Engineer: The target is a DRTGG domain-containing protein from Eubacteriales: MTNLELEGLGFVPAGPVPEHEVTGGFCCDLLSWAMSRCTEGKVWFTVMGNINTVAVASLADAAAVVLCQEATWMPDALERAAQQGVALFTTDLPAYEAALVLARRLGQL

The starting minibinder is: SRELLRKLRKALRRTKNNIGIAQEMIDAKEHLGADFDITVEEFKAKEAELKAKAVRLKRLIRENQ

Backbone model:
Amino acid sequence: MTNLELEGLGFVPAGPVPEHEVTGGFCCDLLSWAMSRCTEGKVWFTVMGNINTVAVASLADAAAVVLCQEATWMPDALERAAQQGVALFTTDLPAYEAALVLARRLGQL
Amino acid sequence: SRELLRKLRKALRRTKNNIGIAQEMIDAKEHLGADFDITVEEFKAKEAELKAKAVRLKRLIRENQ
Repeated sequence: MTNLELEGLGFVPAGPVPEHEVTGGFCCDLLSWAMSRCTEGKVWFTVMGNINTVAVASLADAAAVVLCQEATWMPDALERAAQQGVALFTTDLPAYEAALVLARRLGQL
Repeated sequence: SRELLRKLRKALRRTKNNIGIAQEMIDAKEHLGADFDITVEEFKAKEAELKAKAVRLKRLIRENQ
């Protein structure tokens, strides 16, 4: 599957969605940990909606970042994501429940 | 095949762009005092990883032309 399908799962795009293959999910709320452990093609579920999250997602080659629990993307994060080709989404779901939605679609449950 | 080359070239372009991002973050921390939860050493490790990936991608592209 690709990140273009994430909207169909109920994740709301927060800007342009450059196509990227999805390899799995990743949950983390520490930027330094995510930089070393988020791997290519992961959909990253987090509550950190700042510009540094976008930089880490780009460096890790994540397929998307999904901001969970009604958190909102900072305006500078949205602008940086559009410039650097990072797909950003939001959801009202907590990170665990959002990750289960993806895992079910990937046949991991 | 042509689809494989397209994917490899796209990955190389992303990797080169990300090397530049890592270098900018290192510079920001060393020279501008940026307060960021990730250390210079961690950015340097990521930069090295990305450079190695770029080398591998360039080789794969050459082998499939």

Where does it sit?

Analyst: Against target helix residues including L31, S32, M35, S58 and L59, near the acidic loop residues E40 and D61. Two binder helices and their connecting loop make the contacts. Every structure and outcome here is computed, not measured. Each step mutates the running best, initially this design.

Engineer: Should I worry that N18->K + A22->Y + I38->F might hurt binding?

Analyst: Yes, binding is predicted to worsen. Binder N18 hydrogen-bonds to target S58, A22 grazes target L59, and I38 rests on target L31, S32 and M35. Larger replacements may crowd these spots, but no reliable pose emerges.

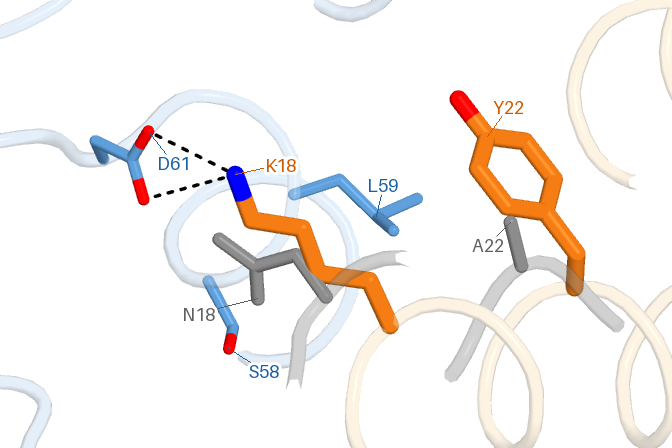
N18->K and A22->Y near target S58, L59 and D61, with old side chains gray, new ones orange and target residues blue. Throughout, dashed lines are the polar contacts of just the one model drawn; a bond that most other predictions lack is treated as absent in the text.

Engineer: Could N17->Q + L32->E + A48->K boost binding?

Analyst: No, predicted binding stays level, so the starting design remains. The longer Q17 reaches the backbone of target Q84, while the other two positions stay off the target. Elsewhere, gains at target A55 and R80 may offset lost bonds to M35 and E40.

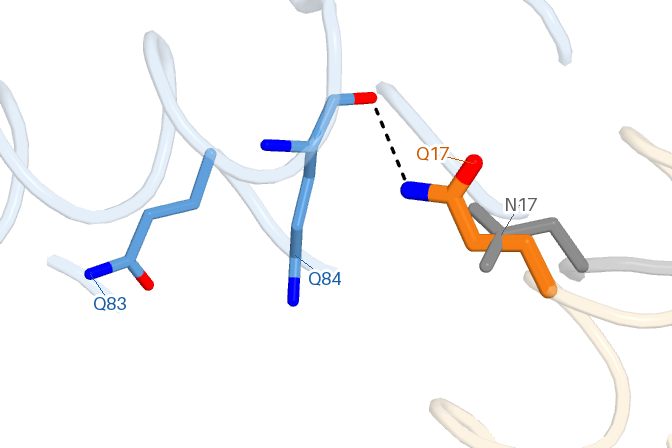
N17->Q beside target Q83 and Q84.

Engineer: Weaker or stronger with A22->Q + F36->V + K53->P?

Analyst: Much weaker, in the prediction, with no dependable pose. The mutations remove an aromatic ring from target L31 and N52 and salt bridges to target E40 and D61. Proline may also disrupt the binder's second helix.

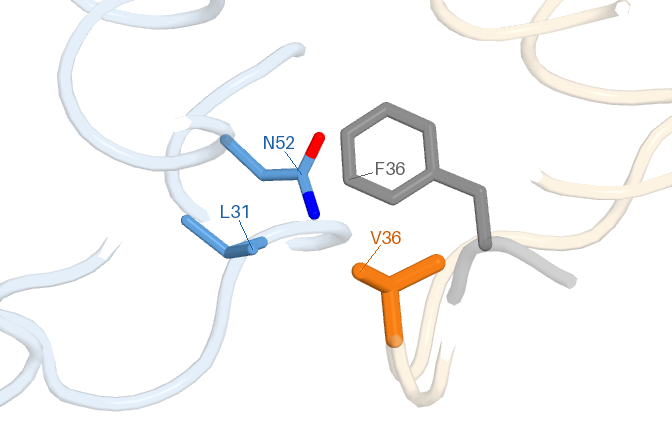
F36->V beside target L31 and N52.

Engineer: Will F36->K + F43->Y + L50->W let the binder engage more strongly?

Analyst: No, less strongly, by the prediction. Binder F43 lies against target M35 and L59, which L50 only brushes. Extra bulk and polarity might suit that greasy surface poorly, though the pose is too uncertain to tell.

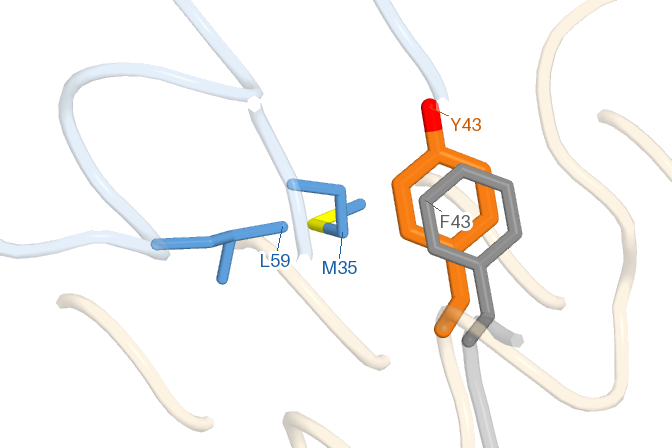
F43->Y beside target M35 and L59.

Engineer: Is D37->E + I38->M + K53->G predicted to strengthen or weaken binding?

Analyst: To weaken it, with no clear placement. The binder loop gets longer side chains beside target L31 and S32, and glycine gives up K53's salt bridges. Either could be responsible.

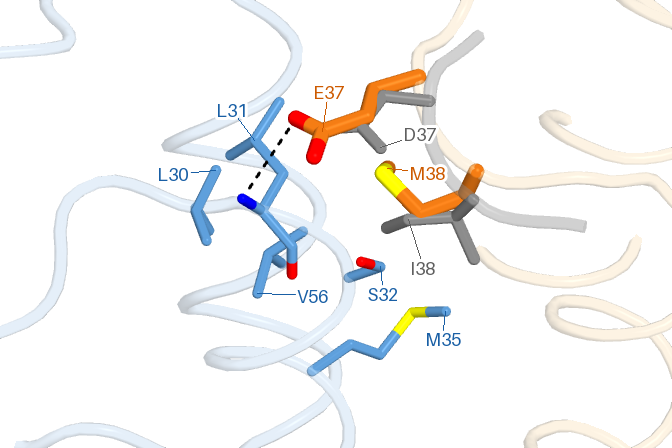
I38->M and D37->E near target L31, S32 and M35.

Engineer: Is D37->G + I38->V + F43->L a risk to binding?

Analyst: No, predicted binding improves greatly, and this becomes the running best. Binder V38 retains target L31, S32 and M35, G37 still just skims the surface, and L43 keeps M35 but eases off L59. Binder M25 now meets target A55, and E42 meets S32. Smaller side chains may let the binder settle closer, though no mutation is tested alone.

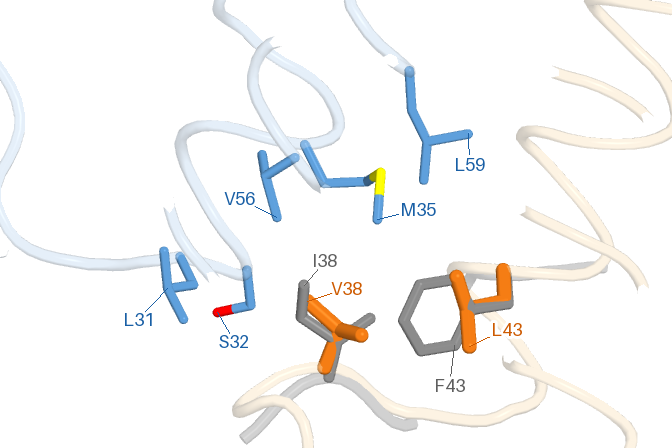
I38->V and F43->L among target L31, S32, M35 and L59.

Engineer: Could I21->A + V38->L + E42->D improve affinity?

Analyst: No, predicted affinity falls sharply. Alanine largely loses I21's hold on target L59 and Q84, and the shorter D42 hardly reaches target S32. L38 adds target V56, but binder F36 and L43 lose packing, so leucine may displace its neighbors.

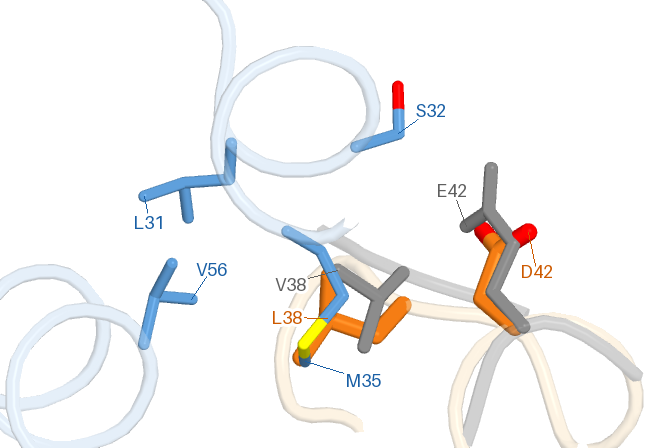
V38->L and E42->D near target L31, S32, M35 and V56.

Engineer: Weaker or stronger with K10->G + R14->Y + E42->I?

Analyst: Far weaker, as modelled, and the pose is unresolved. Binder K10 bonds to the backbone of target E19, and E42 touches target S32. R14 pairs with target E40 and D61, salt bridges that neutral tyrosine cannot form.

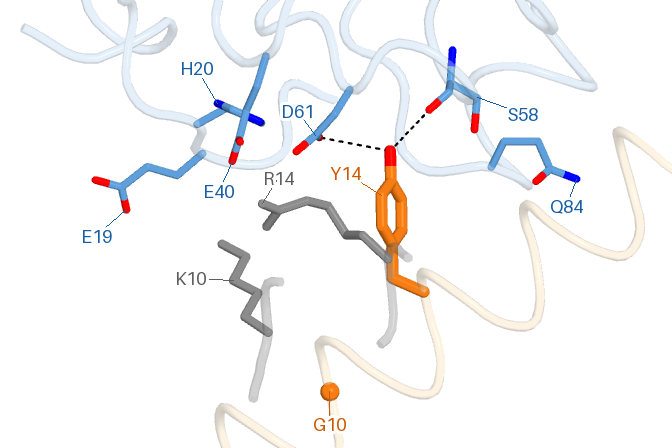
R14->Y and K10->G near target E19, E40 and D61.

Engineer: Will N17->Q + K29->A + L32->E tighten the interaction?

Analyst: Yes, it is predicted to tighten, giving a new running best. Q17 again bonds to the backbone of target Q84, and binder R14 gains the backbone of target G85. Positions 29 and 32 make no lasting contact. Since N17->Q and L32->E also appear in the level second step, the gain may depend on K29->A or the surrounding sequence.

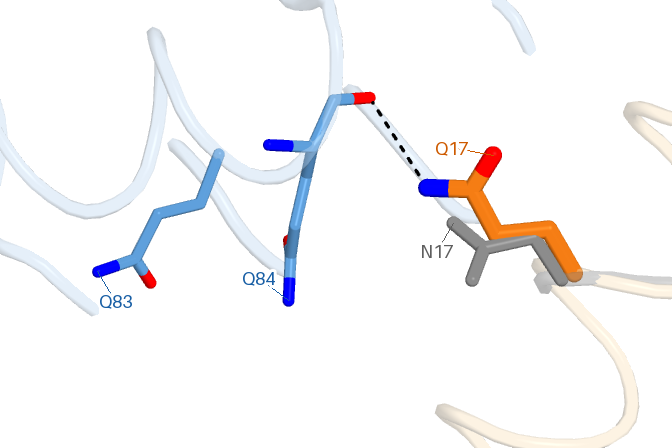
N17->Q next to target Q83 and Q84.

Engineer: What is predicted for K7->R + Q17->I + E42->Q?

Analyst: About the same binding, so the running best stands. R7 loses K7's salt bridge to target E21, and isoleucine cannot keep the bond to Q84. Q42 adds a hydrogen bond to the backbone of target S32 and packing on M35, perhaps compensating, although binder V38, L43 and K46 each lose a contact.

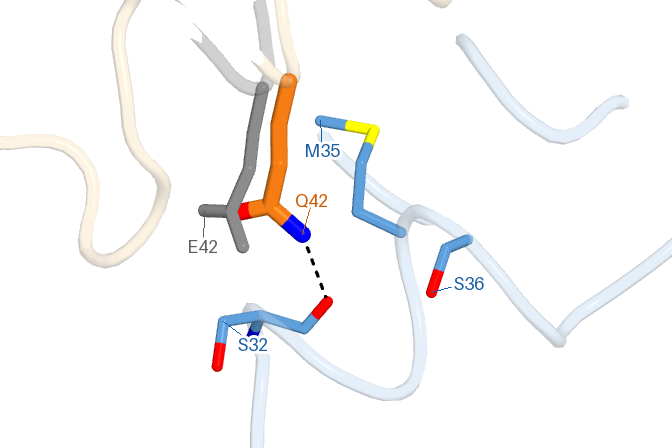
E42->Q beside target S32, M35 and S36.

Engineer: Might K10->D + F36->H + A54->K damage binding?

Analyst: No, predicted binding improves, and all three carry forward. H36 keeps F36's backbone hydrogen bond to target N52 without its packing. D10 lets go of target E19, K54 has no stable contact, and binder R14 loses target G85. These contacts don't explain the gain.

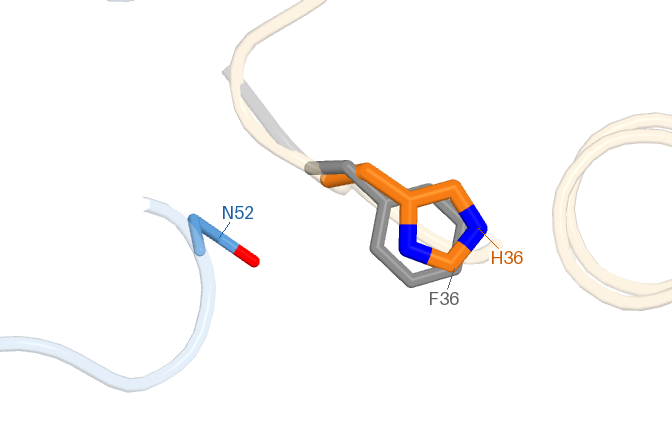
F36->H beside target N52.

Engineer: Could N18->K + V38->A + E42->D boost binding?

Analyst: No, a large drop is predicted. K18 gains a salt bridge to target D61 but sacrifices both hydrogen bonds to S58. A38 keeps only target M35, D42 leaves S32, and bonds to target E21, Q84 and N52 disappear. One new charge pair apparently cannot replace that fit.

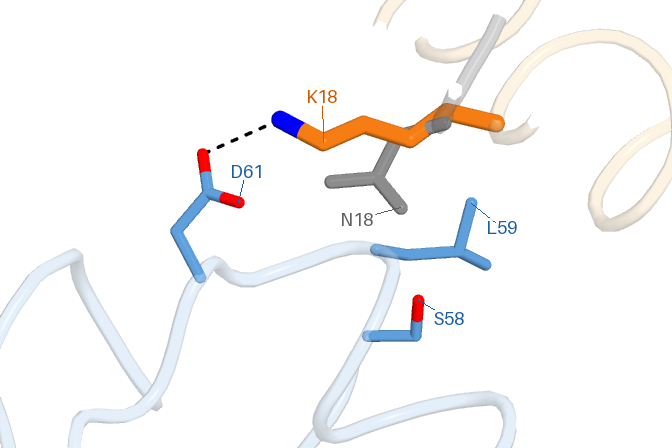
N18->K near target S58, L59 and D61.

Engineer: Weaker or stronger with Q17->T + G37->A + L43->M?

Analyst: Much weaker, by the prediction, without a trustworthy pose. Threonine is probably too short to reach target Q84, but the level result with Q17->I suggests that bond is dispensable. G37 and L43 touch the target only lightly, so the loop's shape may matter instead.

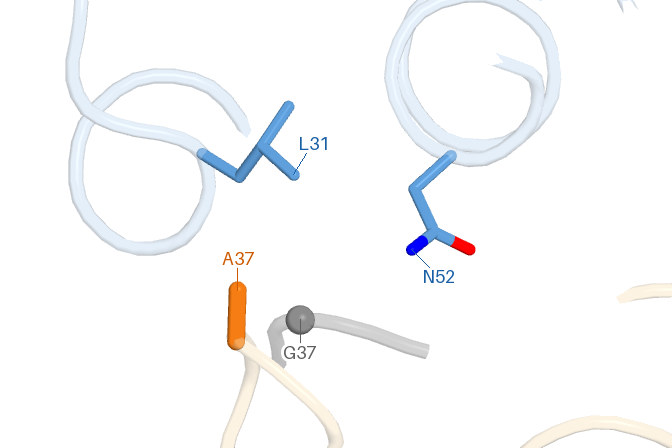
G37->A near target L31 and N52.

Engineer: Will K7->R + N18->V + G37->A make the binder engage more strongly?

Analyst: No, predicted binding is far weaker and the placement uncertain. Valine's side chain cannot hydrogen-bond to target S58 as N18 does. G37->A recurs and may restrict the loop, while K7->R again alters the partner of target E21.

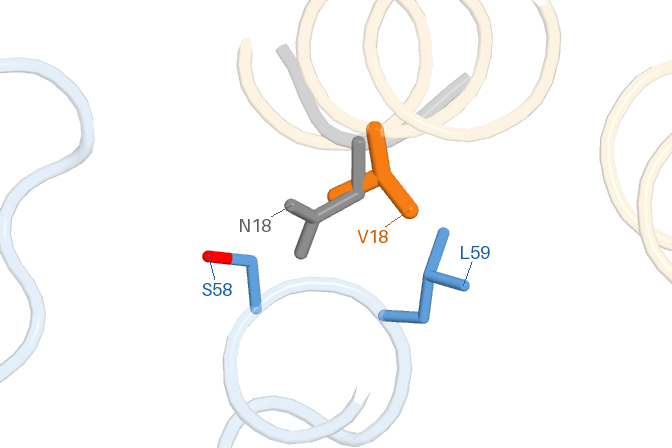
N18->V beside target S58 and L59.

Engineer: Is R14->Q + A22->M + H36->T predicted to strengthen or weaken binding?

Analyst: To weaken it greatly, with no settled pose. Binder R14 lies on target H20 and bridges E40 and D61, and glutamine lacks its charge. M22 adds bulk near target L59. H36 bonds to target N52 through its backbone, so threonine's effect is unclear.

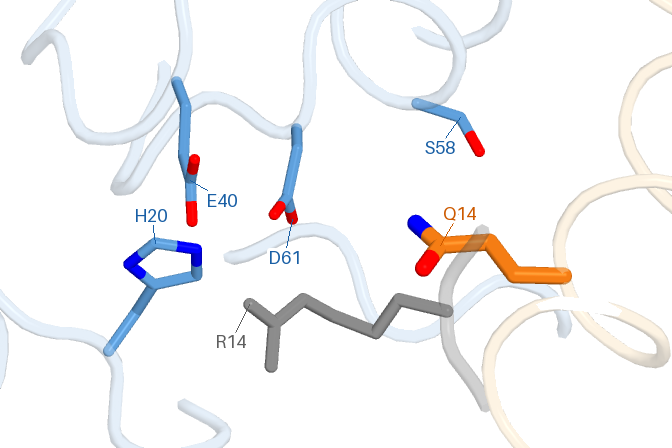
R14->Q near target H20, E40 and D61.

Engineer: Should I worry about R14->F + E42->Q + L43->S?

Analyst: Yes, binding is predicted to worsen severely, and no convincing pose emerges. Phenylalanine removes the positive charge facing target E40 and D61, and serine leaves little hydrophobic surface near target M35 and L59. E42->Q, beside target S32, appears in an earlier level step, making it less suspect.

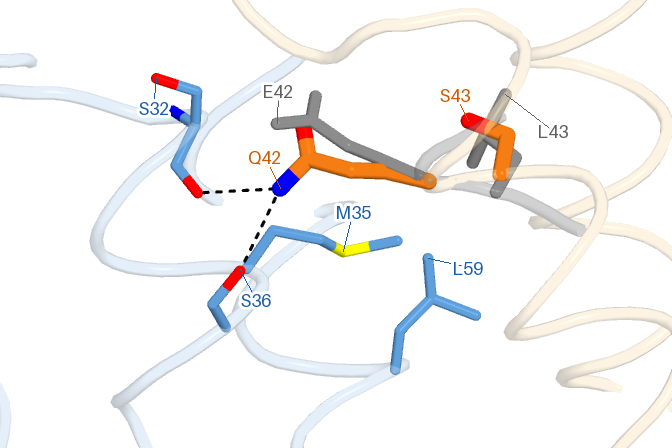
E42->Q and L43->S near target S32, M35 and L59.

Engineer: Could N18->H + A22->K + L50->F improve binding?

Analyst: No, predicted binding drops steeply, with the pose in doubt. All three positions border target L59, so larger residues may crowd it and disturb the hydrogen bonds to target S58.

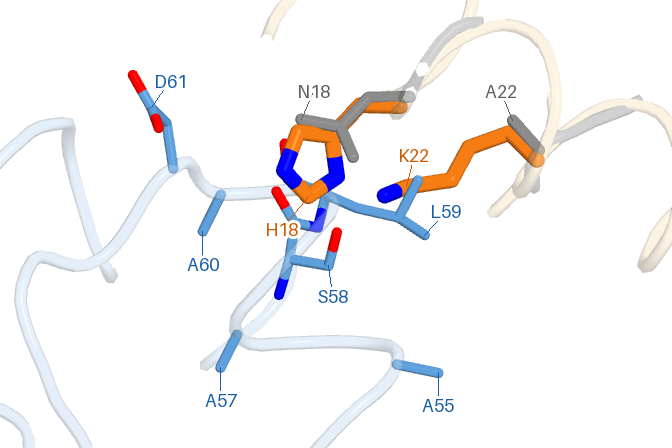
N18->H and A22->K near target S58, L59 and D61, with the variant laid onto the earlier design's pose.

Engineer: Which design comes out best?

Analyst: The one combining D37->G + I38->V + F43->L, then N17->Q + K29->A + L32->E, then K10->D + F36->H + A54->K. It is predicted to bind far better than the start, with a confidently modelled interface.

Its sequence is: SRELLRKLRDALRRTKQNIGIAQEMIDAAEHEGADHGVTVEELKAKEAELKAKKVRLKRLIRENQ

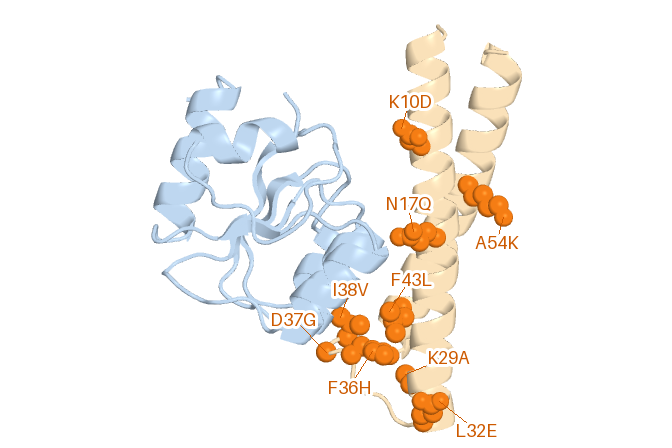
The final complex, target pale blue and binder pale orange, with side chains that differ from the start as orange spheres.

Engineer: What does this target want from a binder?

Analyst: The predictions favor positive charges at binder R14 and K53, facing target E40 and D61, and a compact amide at N18 for target S58. They favor moderately sized hydrophobic residues: I21 on target L59, M25 on A55, and V38 on L31, S32 and M35, with G37 and L43 nearby. Binder E42 and K46 flank that last patch, and glutamine seems tolerated at 42. Binder K7, Q17 and H36 add peripheral bonds to target E21, Q84 and N52.

They disfavor replacing binder R14, N18 or K53, enlarging A22 or L50 beside target L59, shortening E42, and G37->A. Every variant with such a change fares worse, though mutations always come in groups, so individual blame remains an inference.